The target was a FAS1-like dehydratase domain-containing protein from unclassified Shimia, possibly a single domain of it.

Target sequence: MGIFDRTTKGQVTPAIEVTLERGALQFFAETIGETDPIYLNPKAAQAAGHPDILAPATYAVVVGTLADQQARRAGQPDILARINGDLRVLLHGTESYTYHGPMYANDTVQVENEITDFTDAKGGALEIAHITTRILHPTRGLLVEASRSLIHRLPEEDSP

Starting minibinder sequence: SKYEEDKPGLYLPQENGDFVRIFAKVDFEDEELVDYVDNVLAILQALYDAGELTLEQVKEKLDKRGIEYEVEEN

The predicted pose of the binder on its target:
């Protein structure tokens, strides 16, 4: 028997609101070496037809992290607590993203996590939680869908 | 709880299987400062996990932003 709470399969977490702060976006873009003005300068972004600076696609990871932080501060379990994850033996697995529309500074979005599956690998030495994160805008709909896995490395003495 | 995540901080796995925890020292009653620190930490955590920043670079960026912190090594 593994560590993850597999009875959580199919659960969707309550939505958490996250606002994309312009200063945070500018810091992120600078740090990843993004130089296109549409990610840094609001006037340049507006001249290109955007309402504000554009979030780089990879900022979706930060949005998910912010949602987890806000859940914890509100006294709610984050995704790892819900599935009974153990940070001492946890590895991050693969991640994949489907982008349906852009995110901008000053967007307020809702973040949901769905626990889609639990699987086993390496003869039971690994147990894997599969999670889909959705970032939803109130008027523009689904913007990002991220599929990711969290992995427990179990002791070799455990039997499948 | 199994998690020490009630403080603003980072969880930074190392190559040898150990990990480093960094806890930001922030006045929790200053909501604007807490929000600022949370945004910085979320960004640093994401970039560290992606391999874009080293531990030293994470510390450098915290120092540059005037965020006081404590380091806990496992």
């Amino acid at each position: 028997m593994g560590i993850f709470d597999r009875t959580t399969k199919g659960q969707v977490t309550p939505a958490i609101e996250v606002t994309l702060e312009r200063g945070a976006l500018q810091f992120f873009a600078e740090t990843i070496g993004e130089t296109d003005p549409i990610y840094l300068n609001p006037k340049a972004a507006q001249a290109a037809g955007h309402p504000d600076i554009l979030a780089p696609a990879t900022y979706a990871v930060v949005v998910g992290t912010l949602a987890d932080q806000q859940a914890r501060r509100a006294g709610q379990p984050d995704i790892l607590a819900r599935i009974n994850g153990d940070l001492r033996v946890l590895l991050h697995g693969t991640e994949s993203y489907t982008y349906h529309g852009p995110m901008y500074a000053n967007d307020t979005v809702q973040v949901e996590n769905e626990i889609t599956d639990f699987t086993d690998a390496k003869g039971g030495a690994l147990e894997i939680a599969h999670i889909t994160t959705r970032i939803l805008h109130p008027t523009r709909g689904l913007l990002v869908e991220a599929s990711r896995s969290l992995i427990h490395r179990l002791p070799e003495e455990d039997s499948p | 709880s199994k998690y020490e995540e009630d403080k603003p901080g980072l969880y930074l796995p190392q190559e040898n299987g150990d990990f480093v925890r960094i806890f930001a020292k922030v006045d929790f009653e200053d909501e604007e400062l807490v929000d600022y620190v949370d945004n910085v930490l979320a960004i640093l955590q994401a970039l560290y996990d992606a391999g874009e920043l080293t531990l030293e670079q994470v510390k450098e960026k915290l120092d540059k932003r005037g965020i006081e912190y404590e380091v806990e090594e496992n």

All structures and effects described here were computed rather than measured, with each effect inferred by comparing predicted interfaces.

## Candidate 1: L47Q

Leu47, in the binder's first helix, rested against target Phe28, Thr31 and Ile32. Replacing it with glutamine was predicted to weaken binding. Gln47 found no stable partner and the binder shifted, losing the backbone hydrogen bond between its Asp38 and target Gln69, as well as the contact between its Lys61 and target Thr31. A polar amide was probably a poor match for this largely hydrophobic patch. The starting design remained the baseline.

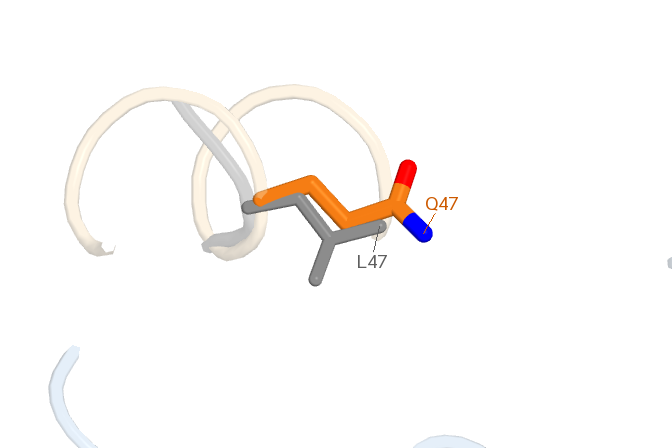
L47Q, with the old binder superimposed on the new pose, the old side chain gray and the new one orange; target residues, blue in the close-ups, are too distant to appear here. These views use one predicted model apiece and draw its polar contacts as dashes; a bond that most other predictions lack is treated as absent in the text.

## Candidate 2: L47R

The same binder leucine, with its contacts to target Phe28, Thr31 and Ile32, was changed to arginine. Binding was predicted to weaken, and the substitution was dropped. The variant could not be placed on the target with confidence, so its contacts were unknown. A long, charged side chain would plausibly be hard to accommodate where leucine had covered nonpolar surface.

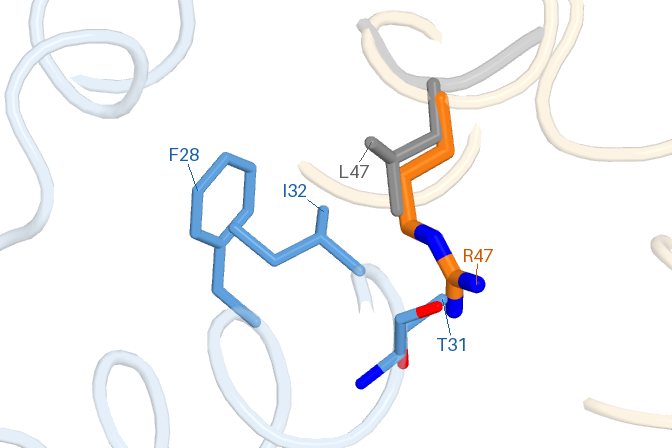
L47R superimposed on the earlier design's pose, with target Phe28, Thr31 and Ile32.

## Candidate 3: P8A, V34H and A46G

Binder Pro8, in a loop, and Val34, in the first helix, both grazed target Arg73, while Ala46 in that helix lay against target Val61. Together, the three substitutions were predicted to weaken binding, and none was kept.

Ala8 had no persistent contact, His34 packed against Arg73, and Gly46 only brushed Val61. Binder Tyr11 gained contacts with target Leu90 and His92, and binder Gly17 with target Arg153, but binder Asn39 and Ile43 lost target Ala24 and Tyr59, respectively. Glycine may have loosened the helix and its packing, although its effect was not isolated.

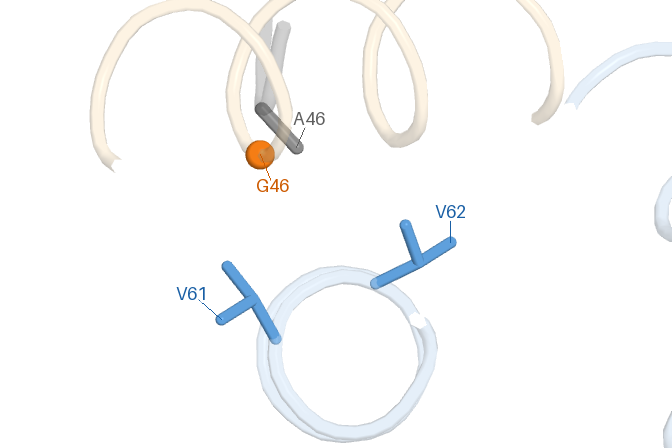
A46G beside target Val61 and Val62.

## Candidate 4: A46P

Binder Ala46, whose methyl group met target Val61, was replaced by proline. This substitution was predicted to strengthen binding and entered the baseline. Pro46 kept the same partner, so no new contact explained the gain. Its nonpolar ring may have fitted the valine more closely or favorably constrained the backbone, even though proline often disrupts helices.

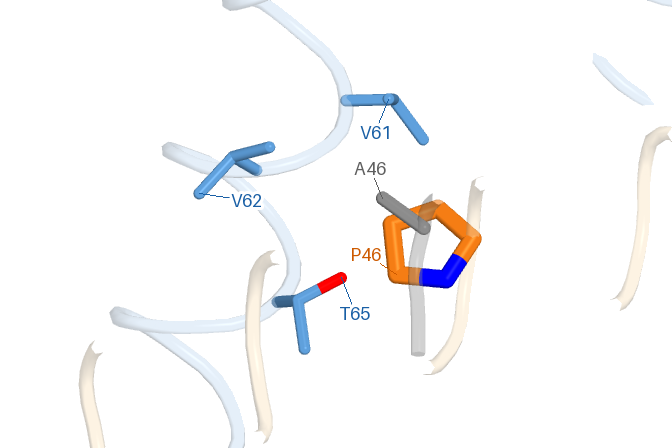
A46P with target Val61, Val62 and Thr65.

## Candidate 5: E5Y

Glu5, in a loop near the binder's N terminus, had no consistent contact with the target. Tyrosine in its place left predicted binding essentially unchanged. Tyr5 packed against target Arg72 and Leu87 and formed a backbone hydrogen bond to Arg72, but these peripheral contacts apparently added little. The baseline was retained.

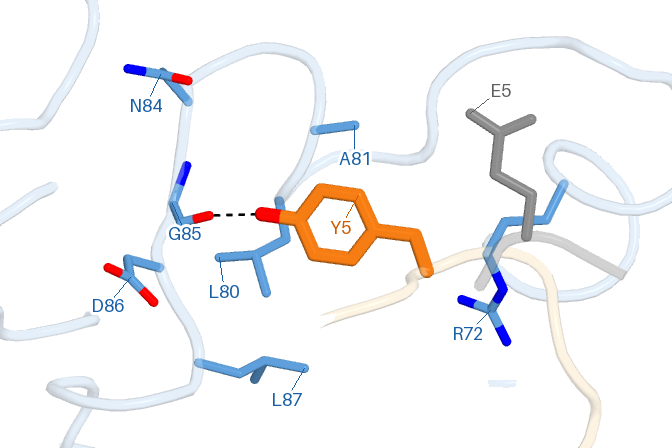
E5Y among target residues including Arg72, Leu80, Ala81 and Leu87.

## Candidate 6: A42L

Ala42, in the binder's first helix, sat against target Thr65 and Leu66. With leucine here, binding was predicted to weaken sharply, and the candidate was discarded. No reliable binding arrangement emerged. The site probably had room for a methyl group but not for a larger side chain that would hold the helices apart.

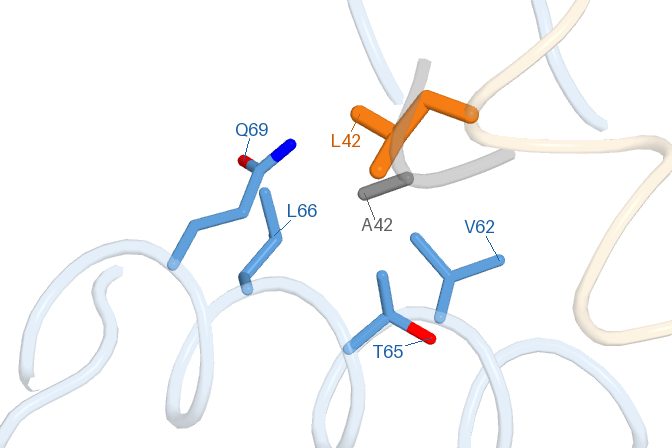
A42L with target Val62, Thr65, Leu66 and Gln69.

## Candidate 7: F28M

The binder's Phe28, a loop residue in marginal contact with target Arg73, was changed to methionine. The change was predicted to strengthen binding and joined A46P in the baseline. Met28 likewise only grazed Arg73, and binder Tyr3 lost its contact with target Leu87. The contacts did not account for the improvement.

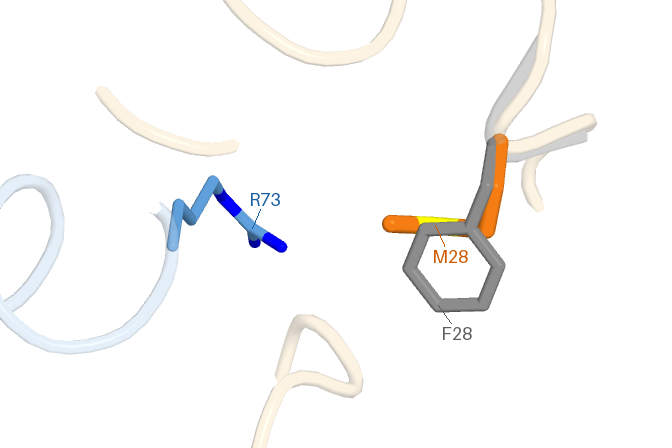
F28M near target Arg73.

## Candidate 8: K2N, E5Y and E72R

These substitutions affected binder Lys2 and Glu5 in the N-terminal loop and Glu72 in the third strand, none of which had a lasting target contact. The combination had no appreciable effect on predicted binding and was not adopted. Asn2 and Arg72 of the binder remained unengaged, while Tyr5 only skimmed target Arg72, consistent with an interface that had hardly changed.

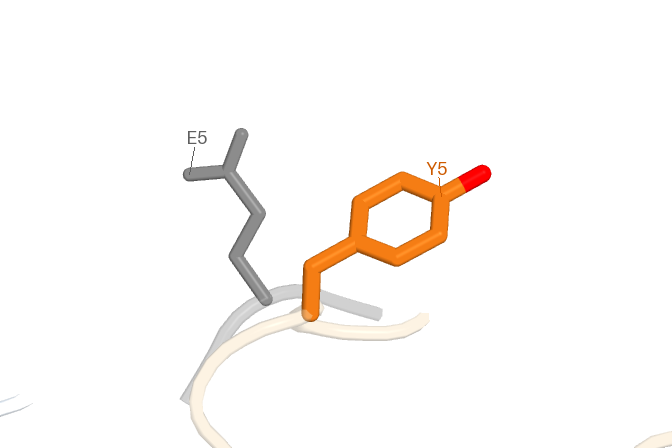
E5Y, with no target residue near enough to be drawn.

## Candidate 9: K61Q

Lys61, in the binder's second helix, lay across target Phe27 and Thr31. Substituting glutamine was predicted to weaken binding substantially, so lysine stayed. Gln61 still met Phe27 but no longer Thr31, and binder Ile43 lost target Tyr59. Lysine's long aliphatic stem may have bridged Phe27 and Thr31 in a way the shorter side chain could not, and its charge may also have mattered.

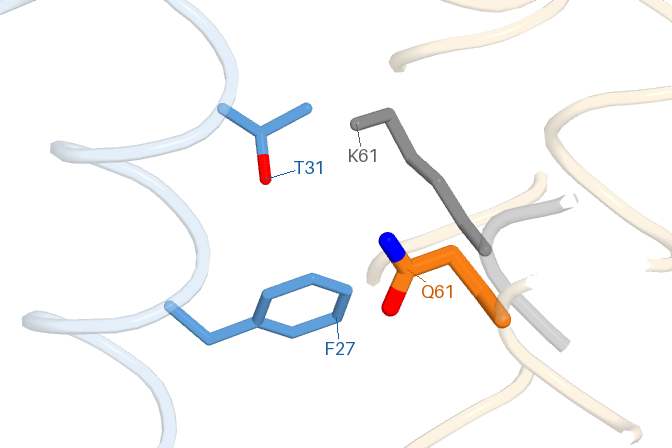
K61Q beside target Phe27 and Thr31.

## Candidate 10: Y11W

Tyr11, in the binder's first strand, contacted target Leu87. Enlarging it to tryptophan was predicted neither to strengthen nor to weaken binding appreciably. Trp11 packed against target Leu87 and Arg88 and hydrogen-bonded to the Leu87 backbone. Extra contacts with this target loop seemed to be worth little, and the baseline kept tyrosine.

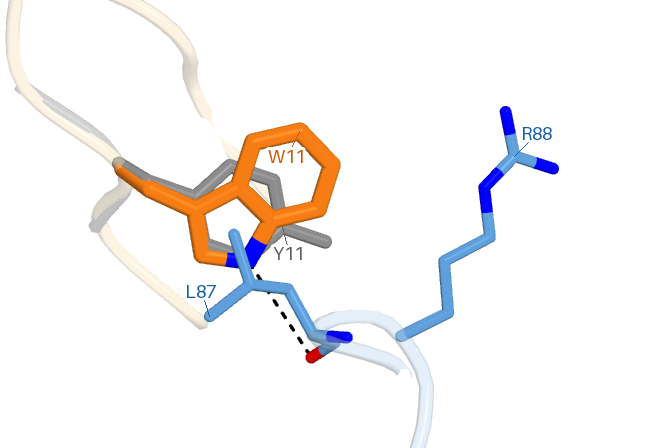
Y11W with target Leu87 and Arg88.

## Candidate 11: Y11D

Binder Tyr11, the neighbor of target Leu87, was next exchanged for aspartate. Predicted binding stayed about the same, as did the baseline. Asp11 still touched Leu87. Tolerance of both a large aromatic and a small acidic residue suggested that the interface depended little on this side chain.

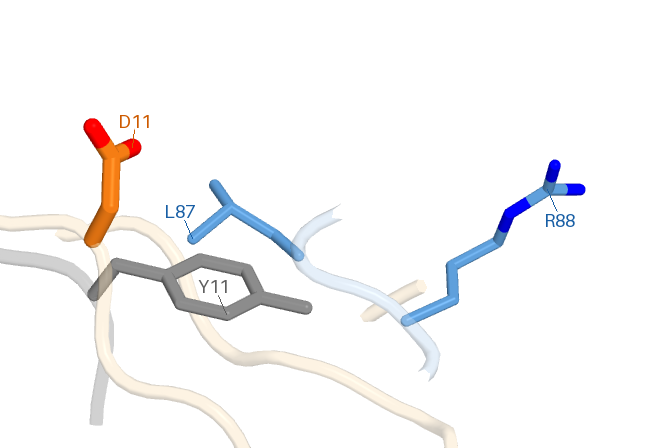
Y11D with target Leu87 and Arg88.

## Candidate 12: L47A

Binder Leu47 was shortened to alanine at its site against target Phe28, Thr31 and Ile32. This was predicted to weaken binding severely, and leucine was retained. The variant's position on the target was too uncertain for contacts to be assigned. Taken with the glutamine and arginine variants, the result implied that this site needed both hydrophobic character and enough bulk to fill it.

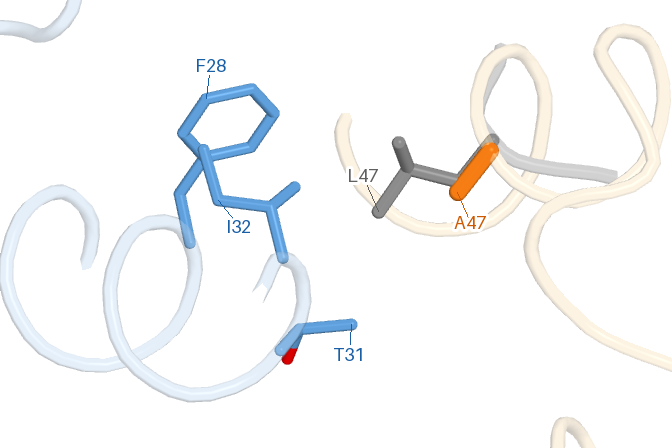
L47A superimposed on the earlier design's pose, with target Phe28, Thr31 and Ile32.

## Candidate 13: P8K, A42L and R65M

In the baseline, binder Pro8 grazed target Arg73, Ala42 met target Thr65 and Leu66, and Arg65 in the second helix rested on target Phe27. Changing all three was predicted to weaken binding greatly, and the set was rejected.

The binder moved, leaving Lys8 without a stable partner, Leu42 against Leu66 alone and Met65 at the fringe of Phe27. Binder Asp38 lost its interactions with target Gln69 and Arg73. A42L had been strongly unfavorable by itself and could have sufficed, so the other substitutions could not be judged.

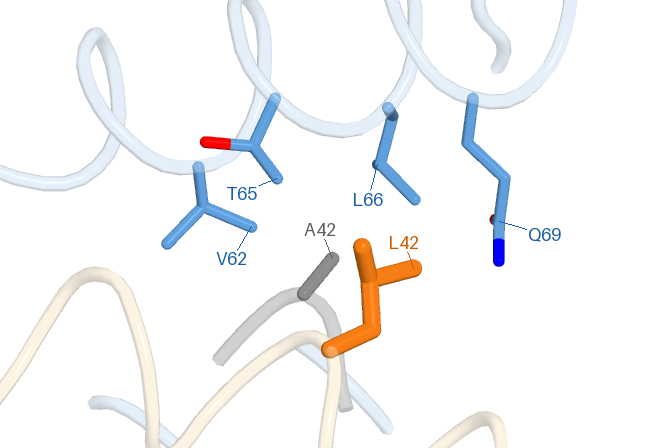
A42L with target Val62, Thr65, Leu66 and Gln69.

## Candidate 14: D49N

Asp49, in the binder's first helix, packed against target His92 and hydrogen-bonded to it. Conversion to asparagine made little difference to predicted binding and was not carried forward. Asn49 preserved both interactions, suggesting that a polar group of this size served equally well with or without a negative charge.

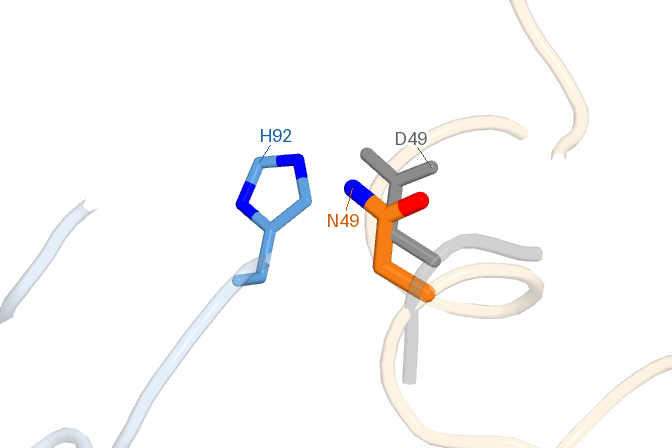
D49N beside target His92.

## Candidate 15: D38E

Asp38, in the binder's first helix, packed against target Gln69, formed a backbone hydrogen bond to it and made a salt bridge with target Arg73. Lengthening it to glutamate was predicted to weaken binding, so aspartate was kept.

Glu38 preserved these interactions and also packed against Arg73. Binder Asp35 gained a salt bridge to that arginine, and binder Tyr11 a hydrogen bond to the target Leu87 backbone. The contacts therefore did not explain the loss, though the extra methylene may have brought strain or unwanted flexibility.

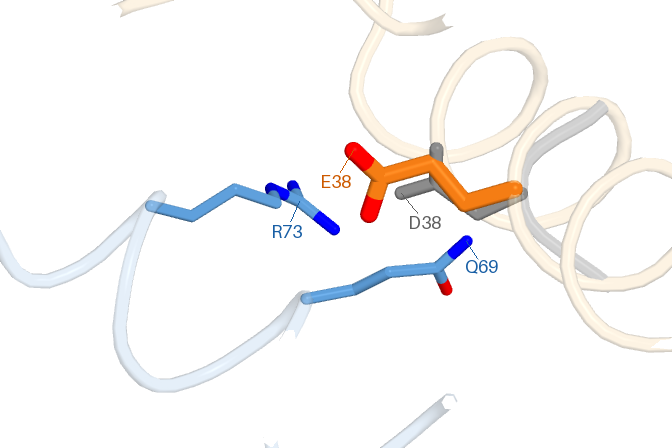
D38E with target Gln69 and Arg73.

## Candidate 16: K61E

Binder Lys61, spanning target Phe27 and Thr31, was replaced by glutamate, reversing its charge. The substitution was predicted to weaken binding markedly and was set aside.

Glu61 retained only Phe27, and the first helix's contacts rearranged. Binder Asn39 traded target Ala24 for Leu66 and binder Leu47 gained Phe27, while binder Val40 and Ile43 lost target Phe27 and Phe28, respectively. Because neutral glutamine had also been costly, the likely cause was the loss of lysine's reach or positive charge, rather than the added negative charge alone.

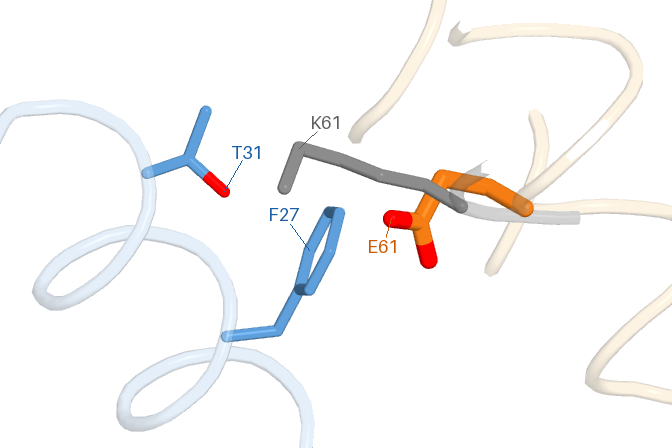
K61E beside target Phe27 and Thr31.

## Candidate 17: A42M

Methionine was introduced at binder Ala42, which nestled against target Thr65 and Leu66. Binding was predicted to weaken considerably, and the baseline stood. The binder shifted, and Met42 merely brushed target Gln69. Binder Ala50 picked up target Val61, but Asp38 lost its hold on target Gln69 and Arg73. As with leucine, the added bulk probably displaced the helix, despite methionine's flexibility.

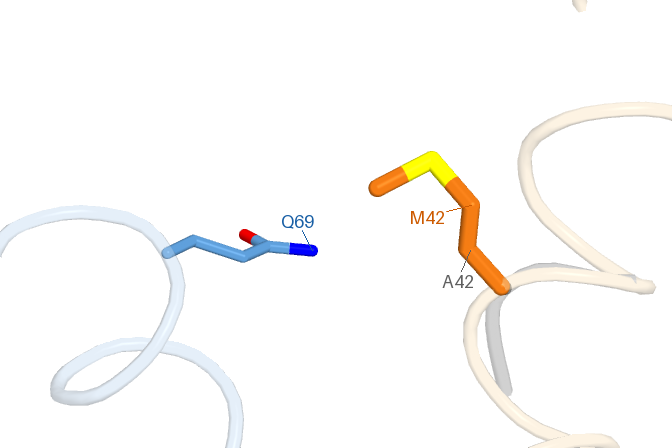
A42M near target Gln69, with the old binder superimposed on the new pose.

## Candidate 18: K2N, E5Y and V40T

Binder Lys2 and Glu5 had no regular target partners, whereas Val40 in the first helix lay against target Phe27. The three substitutions together were predicted to strengthen binding, and all entered the baseline.

Asn2 lightly touched target Leu80 and Leu87, Tyr5 packed against target Arg72 and Ala81, and the similarly shaped Thr40 kept valine's contact with Phe27. Closer engagement of the N-terminal loop may have helped. However, K2N and E5Y had given no gain alongside E72R, and V40T was never tested alone, so no single substitution could be credited.

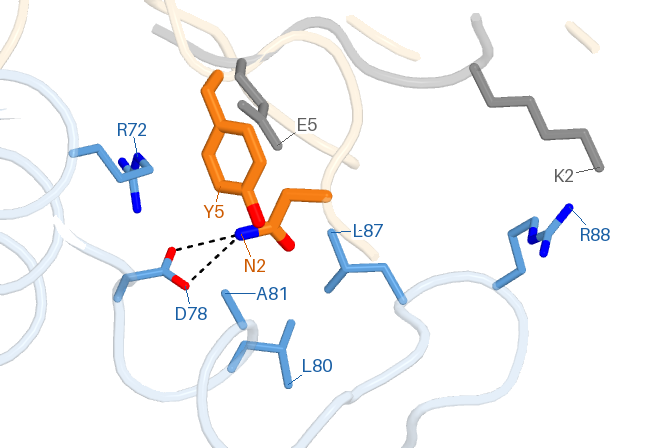
E5Y and K2N with target Arg72, Asp78, Leu80, Ala81, Leu87 and Arg88.

## Final design and target preferences

Candidate 18 was the best design overall, carrying K2N, E5Y, F28M, V40T and A46P. Its interface was modelled with confidence, and it was predicted to bind much more strongly than the starting design.

Final sequence: SNYEYDKPGLYLPQENGDFVRIFAKVDMEDEELVDYVDNTLAILQPLYDAGELTLEQVKEKLDKRGIEYEVEEN

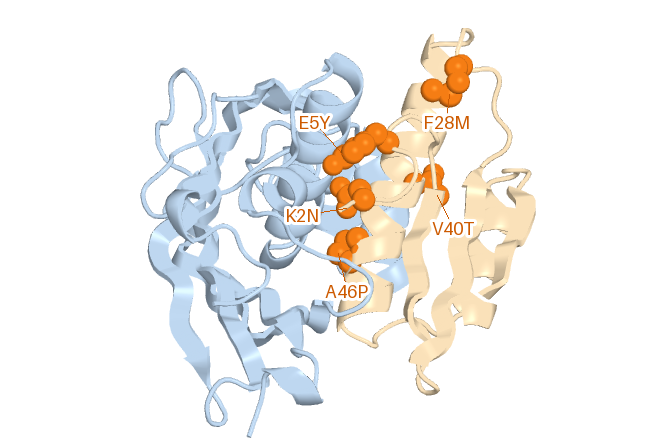
The final complex, with the target pale blue, the binder pale orange and side chains that differ from the start shown as orange spheres.

The predictions favored a binder helix fitted closely against the target's helical, largely hydrophobic face. Binder position 47 called for a bulky nonpolar residue, leucine, against target Phe28, Thr31 and Ile32. Position 42 called for a small one, alanine, against target Thr65 and Leu66, and proline was preferred to alanine at position 46, opposite target Val61. Binder Ile43 lay among target Ala24, Phe27, Phe28, Tyr59 and Val62 and appeared central, although it was never varied.

Around this core, the predictions favored the long, positively charged binder Lys61 across target Phe27 and Thr31, and the short, acidic binder Asp38 against target Gln69 and Arg73. Binder position 49 accepted aspartate or asparagine beside target His92, and position 11 tolerated very different side chains. Methionine was preferred to phenylalanine at binder position 28, while Asn2, Tyr5 and Thr40 were supported only as a set.

The changes to avoid in the binder, by these predictions, were added bulk at position 42, polar or undersized residues at 47, glutamine or glutamate at 61, and glutamate at 38. Preserving the fit of the core mattered more than simply adding contacts at its edges.